# Nanobody designs against a DUF2283 domain-containing protein

Target, a DUF2283 domain-containing protein from Actinomycetota: MTIADITFDRVSYDADGDVLYLHVGDPTRAVDFDETPEGHGVRLDAEGHVVGLTLVSPKRLLERDGELRVTLPVPSDVPAEHLAPALV

Starting nanobody: QVQLVESGGGLVQAGGSLRLSCAASRSSESIILTGWYRQAPGKQRELVADILWKYFIFYADSVKGRFTIARDNAKNTAYLQMNSLKPEDTAVYYCNAFIVDGKAESLWGQGTQVTVSS

A model of the two together, with the target as the first chain:
């Protein structure tokens, strides 16, 4: 599953809670956990890259809105010339 | 305000066992994800185990088969059973909880020291 150019290879859905758990590669690289403005969970590595998502009520949100919006943080170490053209 | 309190750490000989507890100061009805992280001296913090509600569990390869994570929702407590401990398991262990109760928040405990002597 690919979200914002990140390919998650560990995907688990808890239907009872309507929670989608996503991770990239080795979850042990996660050093921190934060929240998105939409109320989802984000796991970050030491460089601030997103390595995991915990999506709250994704089925309900898709049924309500036809889409699911997740605002992800951008690592502070990304070169400006690579970042500025990609900001949309 | 919810707080997380870790307990159960200490000094143990290699091959021994410890059970860590992470107690929430109020109801765990809204706890979505509970994780245990560890940070050894001079190293970065790393995720070692987590549990999504009570059904989906992850273990780091370095602890798989030796550590077991569980939740007791009636007691608002998560546990990390650590067996066959090695000196390499020496670290401060932190619990983390992702809670959604009208508002999403991420909470961390203060940490509990685990020291495994050879």
């Amino acid at each position: 599953m690919t979200i914002a150019d990140i390919t998650f290879d560990r995907v688990s859905y808890d239907a009872d809670g309507d929670v989608l758990y996503l991770h990239v590669g080795d979850p042990t690289r996660a050093v921190d956990f934060d929240e998105t403005p939409e109320g989802h969970g984000v796991r970050l590595d030491a460089e601030g890259h997103v390595v995991g998502l915990t999506l709250v009520s994704p089925k309900r949100l898709l049924e309500r809105d036809g889409e699911l919006r997740v605002t992800l943080p951008v690592p502070s170490d990304v070169p400006a010339e690579h970042l500025a053209p990609a900001l949309v | 305000q919810v707080q997380l309190v870790e307990s159960g750490g200490g000094l143990v000989q290699a091959g021994g066992s410890l059970r860590l507890s992470c107690a929430a100061s109020r109801s765990s009805e809204s706890i979505i994800l509970t994780g245990w992280y560890r940070q050894a001296p001079g190293k970065q913090r790393e995720l070692v185990a987590d549990i999504l509600w009570k059904y989906f569990i992850f273990y780091a390869d370095s602890v798989k088969g030796r550590f077991t994570i569980a939740r007791d929702n009636a007691k608002n407590t998560a546990y990390l059973q650590m067996n066959s401990l090695k000196p390499e398991d020496t670290a401060v262990y932190y619990c983390n909880a992702f809670i959604v109760d009208g508002k999403a928040e991420s909470l961390w405990g203060q940490g509990t020291q685990v020291t495994v002597s050879s």

The site consists mostly of target strands, with aromatic Tyr21 and Phe33 alongside charged Asp14 and Arg43. The binder's CDR2 lies near target Tyr21, its CDR3 covers target Phe33 and Gly39 to Gly41, and its framework meets target Ala30 to Asp32. Numbering is sequential along each chain and follows no antibody scheme.

Structures and outcomes alike are computed rather than measured, with each effect drawn from a comparison of predicted interfaces. All edits are to the binder and are made on the reference, the best design so far.

## Design 1

Leu52→Ile/Tyr55→Asp/Ser106→Val is predicted to be neutral. In CDR2, Ile52 keeps target Tyr21 but leaves Val19, and position 55 goes from marginal contact to none that persists. In CDR3, Val106 trades a hydrogen bond to the target Phe33 backbone for added packing on Asp34 and Glu35. Gains and losses may cancel. The starting nanobody remains the reference.

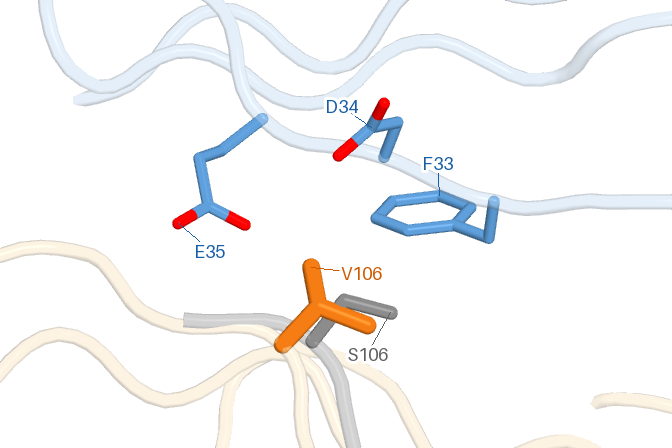
Ser106→Val beside target Phe33, Asp34 and Glu35, with the old side chain gray, the new one orange and target residues blue. Only one of the repeated predictions is pictured each time, with dashes for its possible hydrogen bonds; only those that persist from model to model count as bonds in the text.

## Design 2

With Leu52→Glu/Ala104→Pro/Ser106→Asn, predicted affinity rises sharply. Like leucine, Glu52 rests on target Tyr21, but it exchanges Val19 packing for a hydrogen bond to His23 and a salt bridge to Arg43. In CDR3, Pro104 and Asn106 keep their predecessors' contacts with target Gly39 and Phe33. A carboxylate plausibly suits this polar, basic patch, and proline may stiffen the loop, though no edit is isolated. This design becomes the reference.

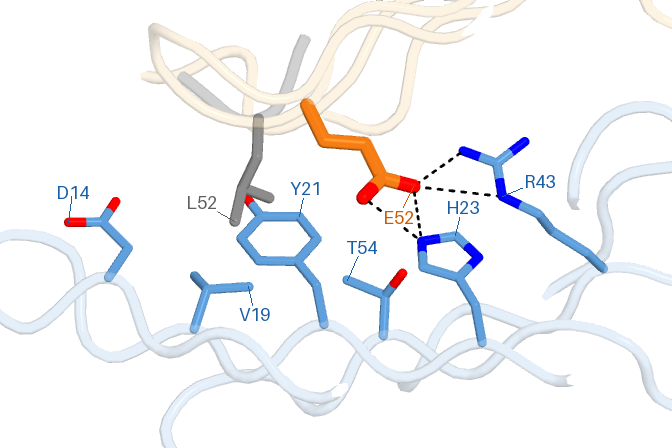
Leu52→Glu among target Val19, Tyr21, His23 and Arg43.

## Design 3

Asn96→Leu/Pro104→Ile, both in CDR3, is predicted to weaken binding greatly. Leu96 loses contact with target Phe33, while Ile104 moves from target Gly39 to His40, Gly41 and Val56. Binder Ile32 and Gln44 also lose contacts, suggesting that the effect spreads beyond the loop. Neither edit is kept.

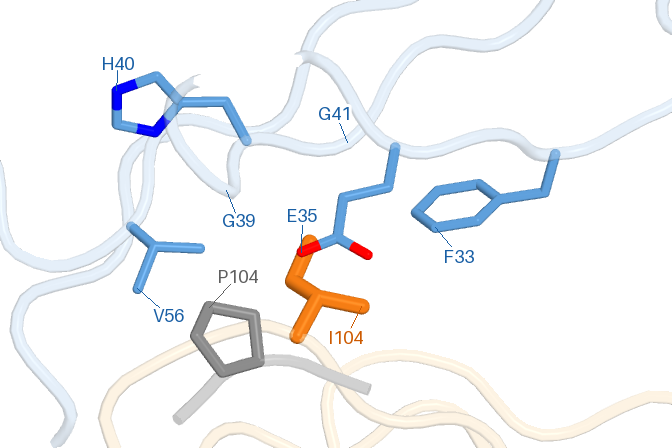
Pro104→Ile near target Gly39, His40, Gly41 and Val56.

## Design 4

Leu33→Trp/Asn106→Asp is computed to be highly unfavorable. In the reference, Leu33 in CDR1 and Asn106 both touch target Phe33. The variant cannot be placed reliably, so its contacts are unknown. Added bulk, or a negative charge near target Asp34 and Glu35, could be responsible. The reference stands.

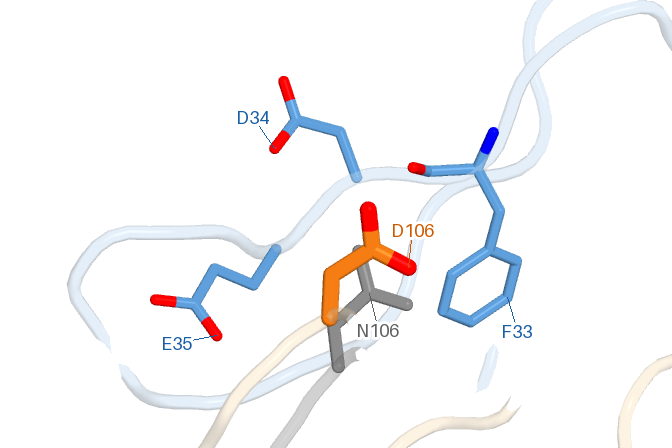
Asn106→Asp with target Phe33, Asp34 and Glu35.

## Design 5

Predicted affinity, after Trp53→Arg/Phe98→Thr, falls steeply. In the reference, Trp53 in CDR2 meets target Tyr13, Asp14 and Tyr21, and Phe98 in CDR3 spans target Phe33, His40, Gly41, Thr54 and Val56. No dependable arrangement emerges for the variant. Threonine is probably too small to cover that patch, but two aromatics are removed together. Both edits are dropped.

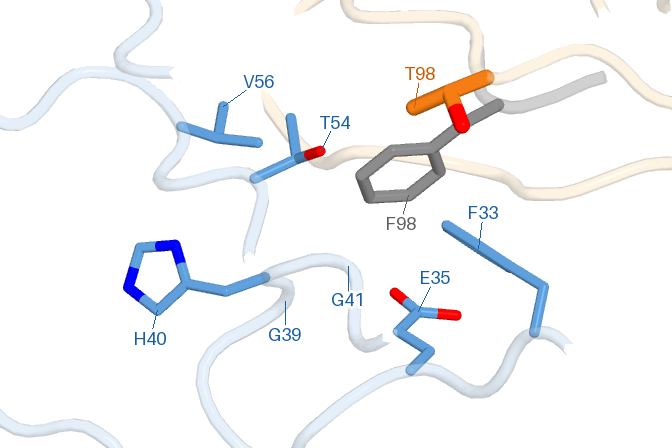
Phe98→Thr with target Phe33, His40, Gly41, Thr54 and Val56.

## Design 6

Ile32→Leu/Leu33→Trp/Phe58→Asn is predicted to be strongly deleterious. In CDR1, Leu32 preserves contacts with target Val19 and Tyr21, and Trp33 reaches beyond target Phe33 to Gly41 and Arg43. In CDR2, Asn58 keeps target Pro27 but loses His23. Binder Leu47 also loses its backbone hydrogen bond to target Ala30, perhaps because the bulky indole unseats the framework. The reference is unchanged.

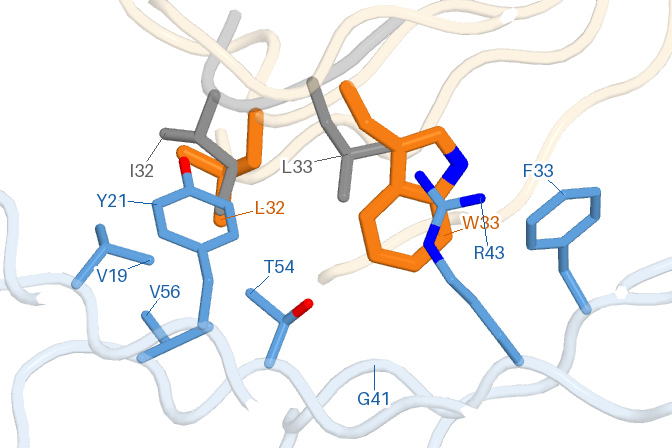
Ile32→Leu/Leu33→Trp near target Val19, Tyr21, Phe33 and Arg43.

## Design 7

Asp50→Gln/Phe56→Ala, both in CDR2, is predicted to weaken binding. Gln50 reduces a salt bridge with target Arg43 to a hydrogen bond, and Ala56 gives up packing on target Arg10 and Ser12. Binder Trp53 also loses its hydrogen bond to target Asp14. Either the missing charge or the missing ring could matter, and neither edit is retained.

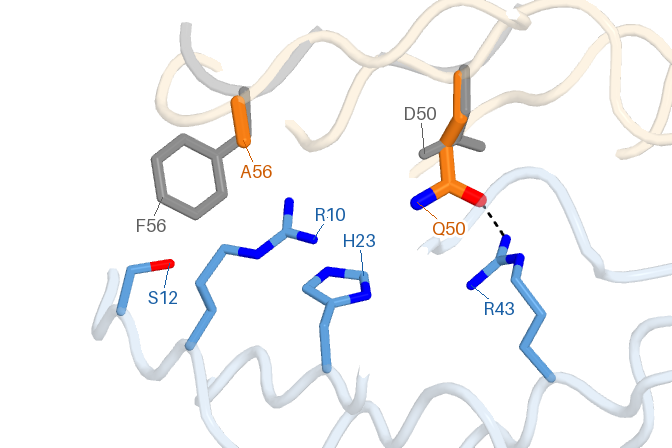
Asp50→Gln/Phe56→Ala with target Arg10, Ser12, His23 and Arg43.

## Design 8

Phe58→Leu/Asn106→Arg is computed to be very unfavorable. Leu58 lies against target Thr28 and Ala30 instead of His23 and Pro27, while Arg106 keeps the contacts with target Phe33. The whole binder shifts, and its Ile32 loses a backbone hydrogen bond to target Tyr21. The ring at 58 may help set the orientation. The reference holds.

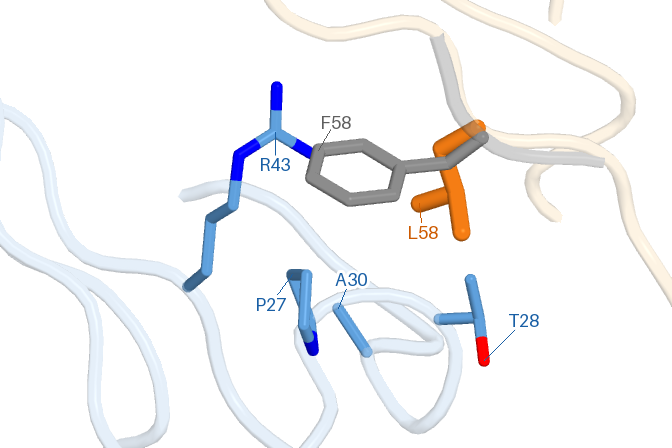
Phe58→Leu near target Pro27, Thr28, Ala30 and Arg43, with the old binder laid onto the new pose.

## Design 9

Leu33→Glu/Trp53→Ser leaves predicted affinity about level. Glu33 still touches target Phe33 and adds Tyr21 packing, a salt bridge to Arg43 and a hydrogen bond to Thr54. Ser53 gives up tryptophan's contacts and only grazes target Asp14. The edits may offset each other, or each may matter little. They are not carried forward.

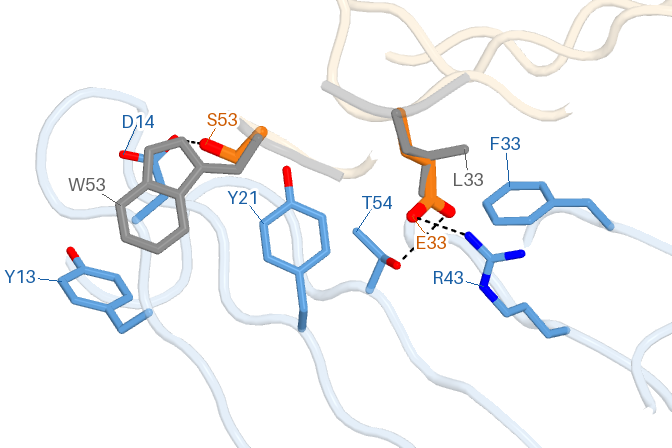
Leu33→Glu/Trp53→Ser among target Asp14, Tyr21, Phe33, Arg43 and Thr54.

## Design 10

Asn96→Tyr/Pro104→Asn is predicted to be highly deleterious. Tyr96 still meets target Phe33, and Asn104 stays on target Gly39 while adding a hydrogen bond to its backbone. These local contacts do not explain the result. Losses at framework Gln44 and Leu47 may contribute, as may a looser loop without proline. Both edits are discarded.

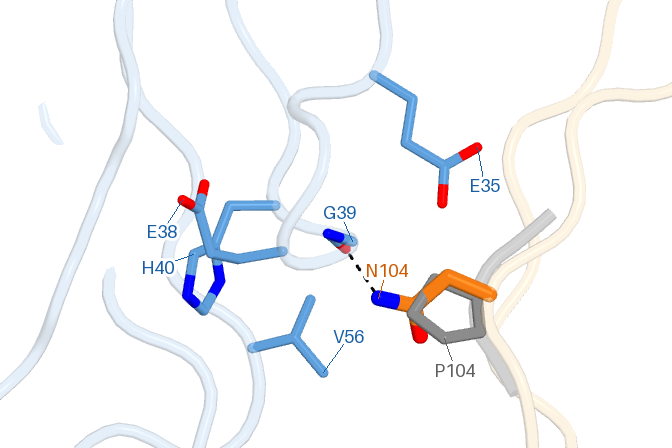
Pro104→Asn near target Glu35, Gly39, His40 and Val56.

## Design 11

For Ile32→Trp/Phe98→Tyr, predicted affinity falls a long way. The reference fits Ile32 against target Val19 and Phe98 against the patch around target Gly41. The variant's placement is too uncertain to assign contacts. Both edits add bulk, so crowding at either site is a possible cause. The reference stays.

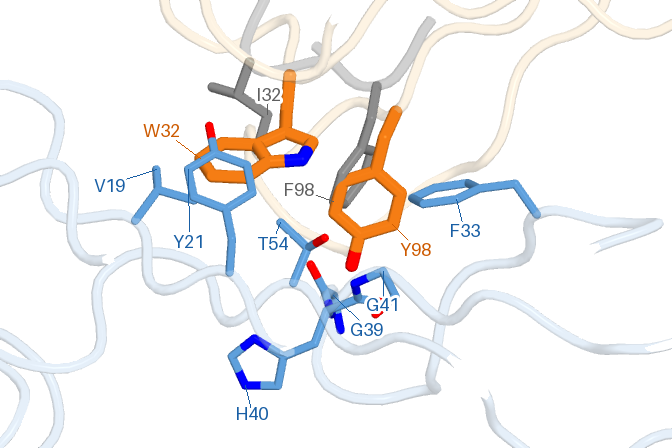
Ile32→Trp/Phe98→Tyr laid onto the earlier design's pose, with target Val19, Tyr21, Phe33 and Gly41.

## Design 12

Ile32→Val/Leu33→Phe/Asn106→Ser is computed to be unfavorable. Val32 adds packing on target Tyr21, and the binder's new Phe33 reaches target Arg43 and Thr54. Ser106 hydrogen-bonds to target Glu35 instead of the target Phe33 backbone. Meanwhile binder Leu47 loses its hold on target Ala30, so the local gains may come at the framework's expense. No edit is kept.

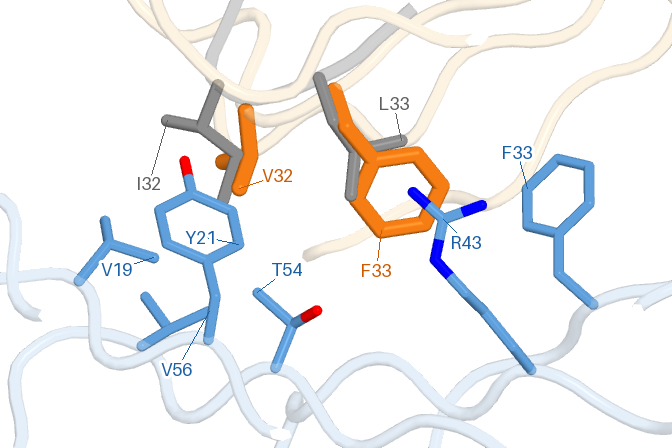
Ile32→Val/Leu33→Phe beside target Val19, Tyr21, Phe33, Arg43 and Thr54.

## Design 13

Phe56→Val/Asn106→Ala is predicted to weaken binding severely. Val56 hardly reaches target Arg10 and Ser12, where the ring lay. Ala106 touches target Phe33 and Asp34 and makes a backbone hydrogen bond to Glu35, but loses the bond to the Phe33 backbone. Both side chains may be too short for their former roles, and the reference is retained.

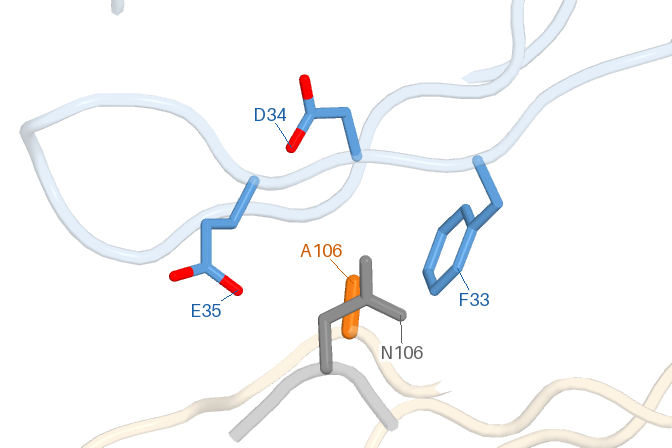
Asn106→Ala next to target Phe33, Asp34 and Glu35.

## Design 14

Leu33→Phe/Phe58→Tyr is computed to be strongly unfavorable. The new ring at 33 touches target Arg43 as well as target Phe33, and Tyr58 keeps target Pro27 but loses His23. An aromatic at 33 might crowd the arginine, although such modest contact changes do not fully explain so large an effect. Neither edit goes forward.

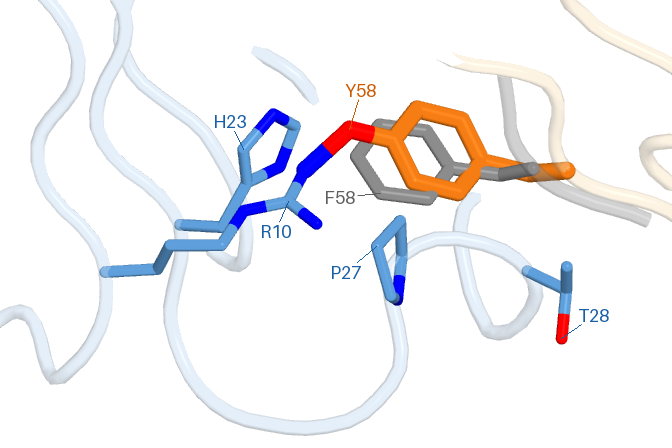
Phe58→Tyr with target Arg10, His23, Pro27 and Thr28.

## Design 15

Trp53→His/Lys54→Asn, both in CDR2, is predicted to be beneficial. His53 stays against target Asp14 and Tyr21 but loses Tyr13 and the hydrogen bond to Asp14. Binder position 54 has no lasting contact before or after. The contacts do not account for the gain, though a smaller residue at 53 may fit more easily. This design is the new reference.

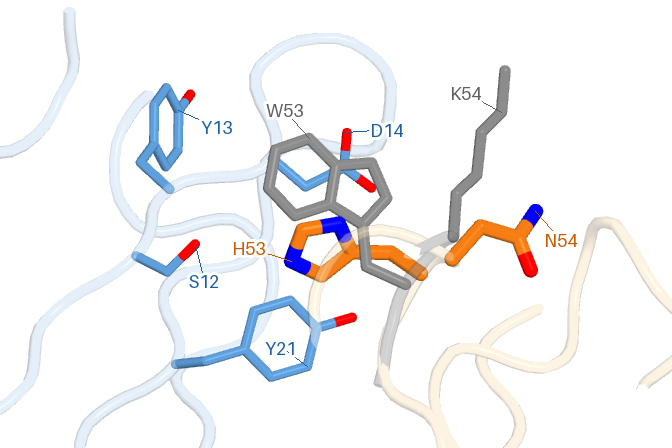
Trp53→His/Lys54→Asn near target Ser12, Tyr13, Asp14 and Tyr21.

## Design 16

His53→Ser/Glu105→Arg is predicted to strengthen binding. Ser53 replaces ring packing with hydrogen bonds to target Asp14 and Tyr21, and binder Asn54 now bonds to target Ser12. In CDR3, Arg105 only skims target Glu35, as glutamate did, but the charge reversal may ease repulsion. Serine makes no such bonds in design 9, so its role seems to depend on the surrounding residues. Both edits enter the reference.

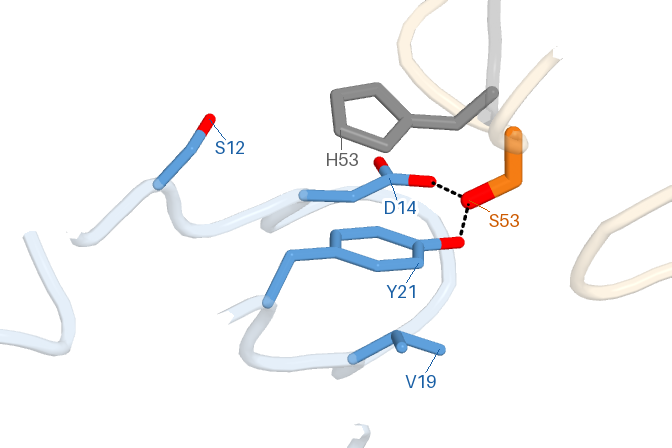
His53→Ser among target Ser12, Asp14, Val19 and Tyr21.

## Design 17

With Leu33→Ile/Glu52→Asp/Tyr59→Phe, predicted affinity falls. Ile33 keeps target Phe33, and position 59 in CDR2 remains at the fringe of target Thr28. By now the reference's Glu52 forms salt bridges with target Arg10 and Arg43 and a hydrogen bond with His23, whereas Asp52 retains only the packing on target Tyr21. The shorter acid probably cannot reach those partners. The edits are not kept.

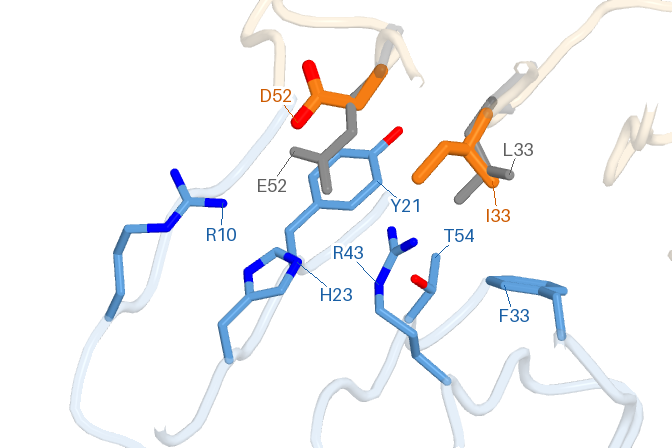
Leu33→Ile/Glu52→Asp with target Arg10, Tyr21, His23, Phe33 and Arg43.

## What this target wants from a binder

Design 16 is the best overall and is predicted to bind far more strongly than the start. It carries Leu52→Glu/Trp53→Ser/Lys54→Asn/Ala104→Pro/Glu105→Arg/Ser106→Asn.

Final sequence: QVQLVESGGGLVQAGGSLRLSCAASRSSESIILTGWYRQAPGKQRELVADIESNYFIFYADSVKGRFTIARDNAKNTAYLQMNSLKPEDTAVYYCNAFIVDGKPRNLWGQGTQVTVSS

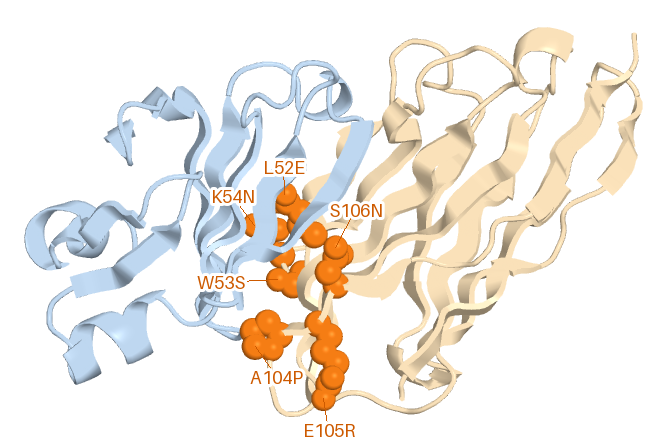
The final complex, with the target pale blue, the binder pale orange and side chains that differ from the start as orange spheres.

The predictions favor a polar center in CDR2: Asp50 paired with target Arg43, an acid at 52 long enough to reach target Arg10, His23 and Arg43, and small hydrogen-bonding residues at 53 and 54 facing target Ser12, Asp14 and Tyr21. They favor hydrophobic packing around it, from binder Ile32, Leu33, Phe56, Phe58 and Phe98. In CDR3 they also prefer proline at 104 against target Gly39 and asparagines at 96 and 106 against target Phe33. Framework Gln44 and Leu47 complete the interface at target Val31 and Ala30.

The predictions disfavor designs with aromatics at binder position 33, smaller residues at 56, aspartate at 52, or the tested replacements of Phe58, Phe98 and Pro104. Extra local contacts are no assurance of higher predicted affinity, especially when framework contacts are lost. Because every design combines edits, each single-position preference remains an inference.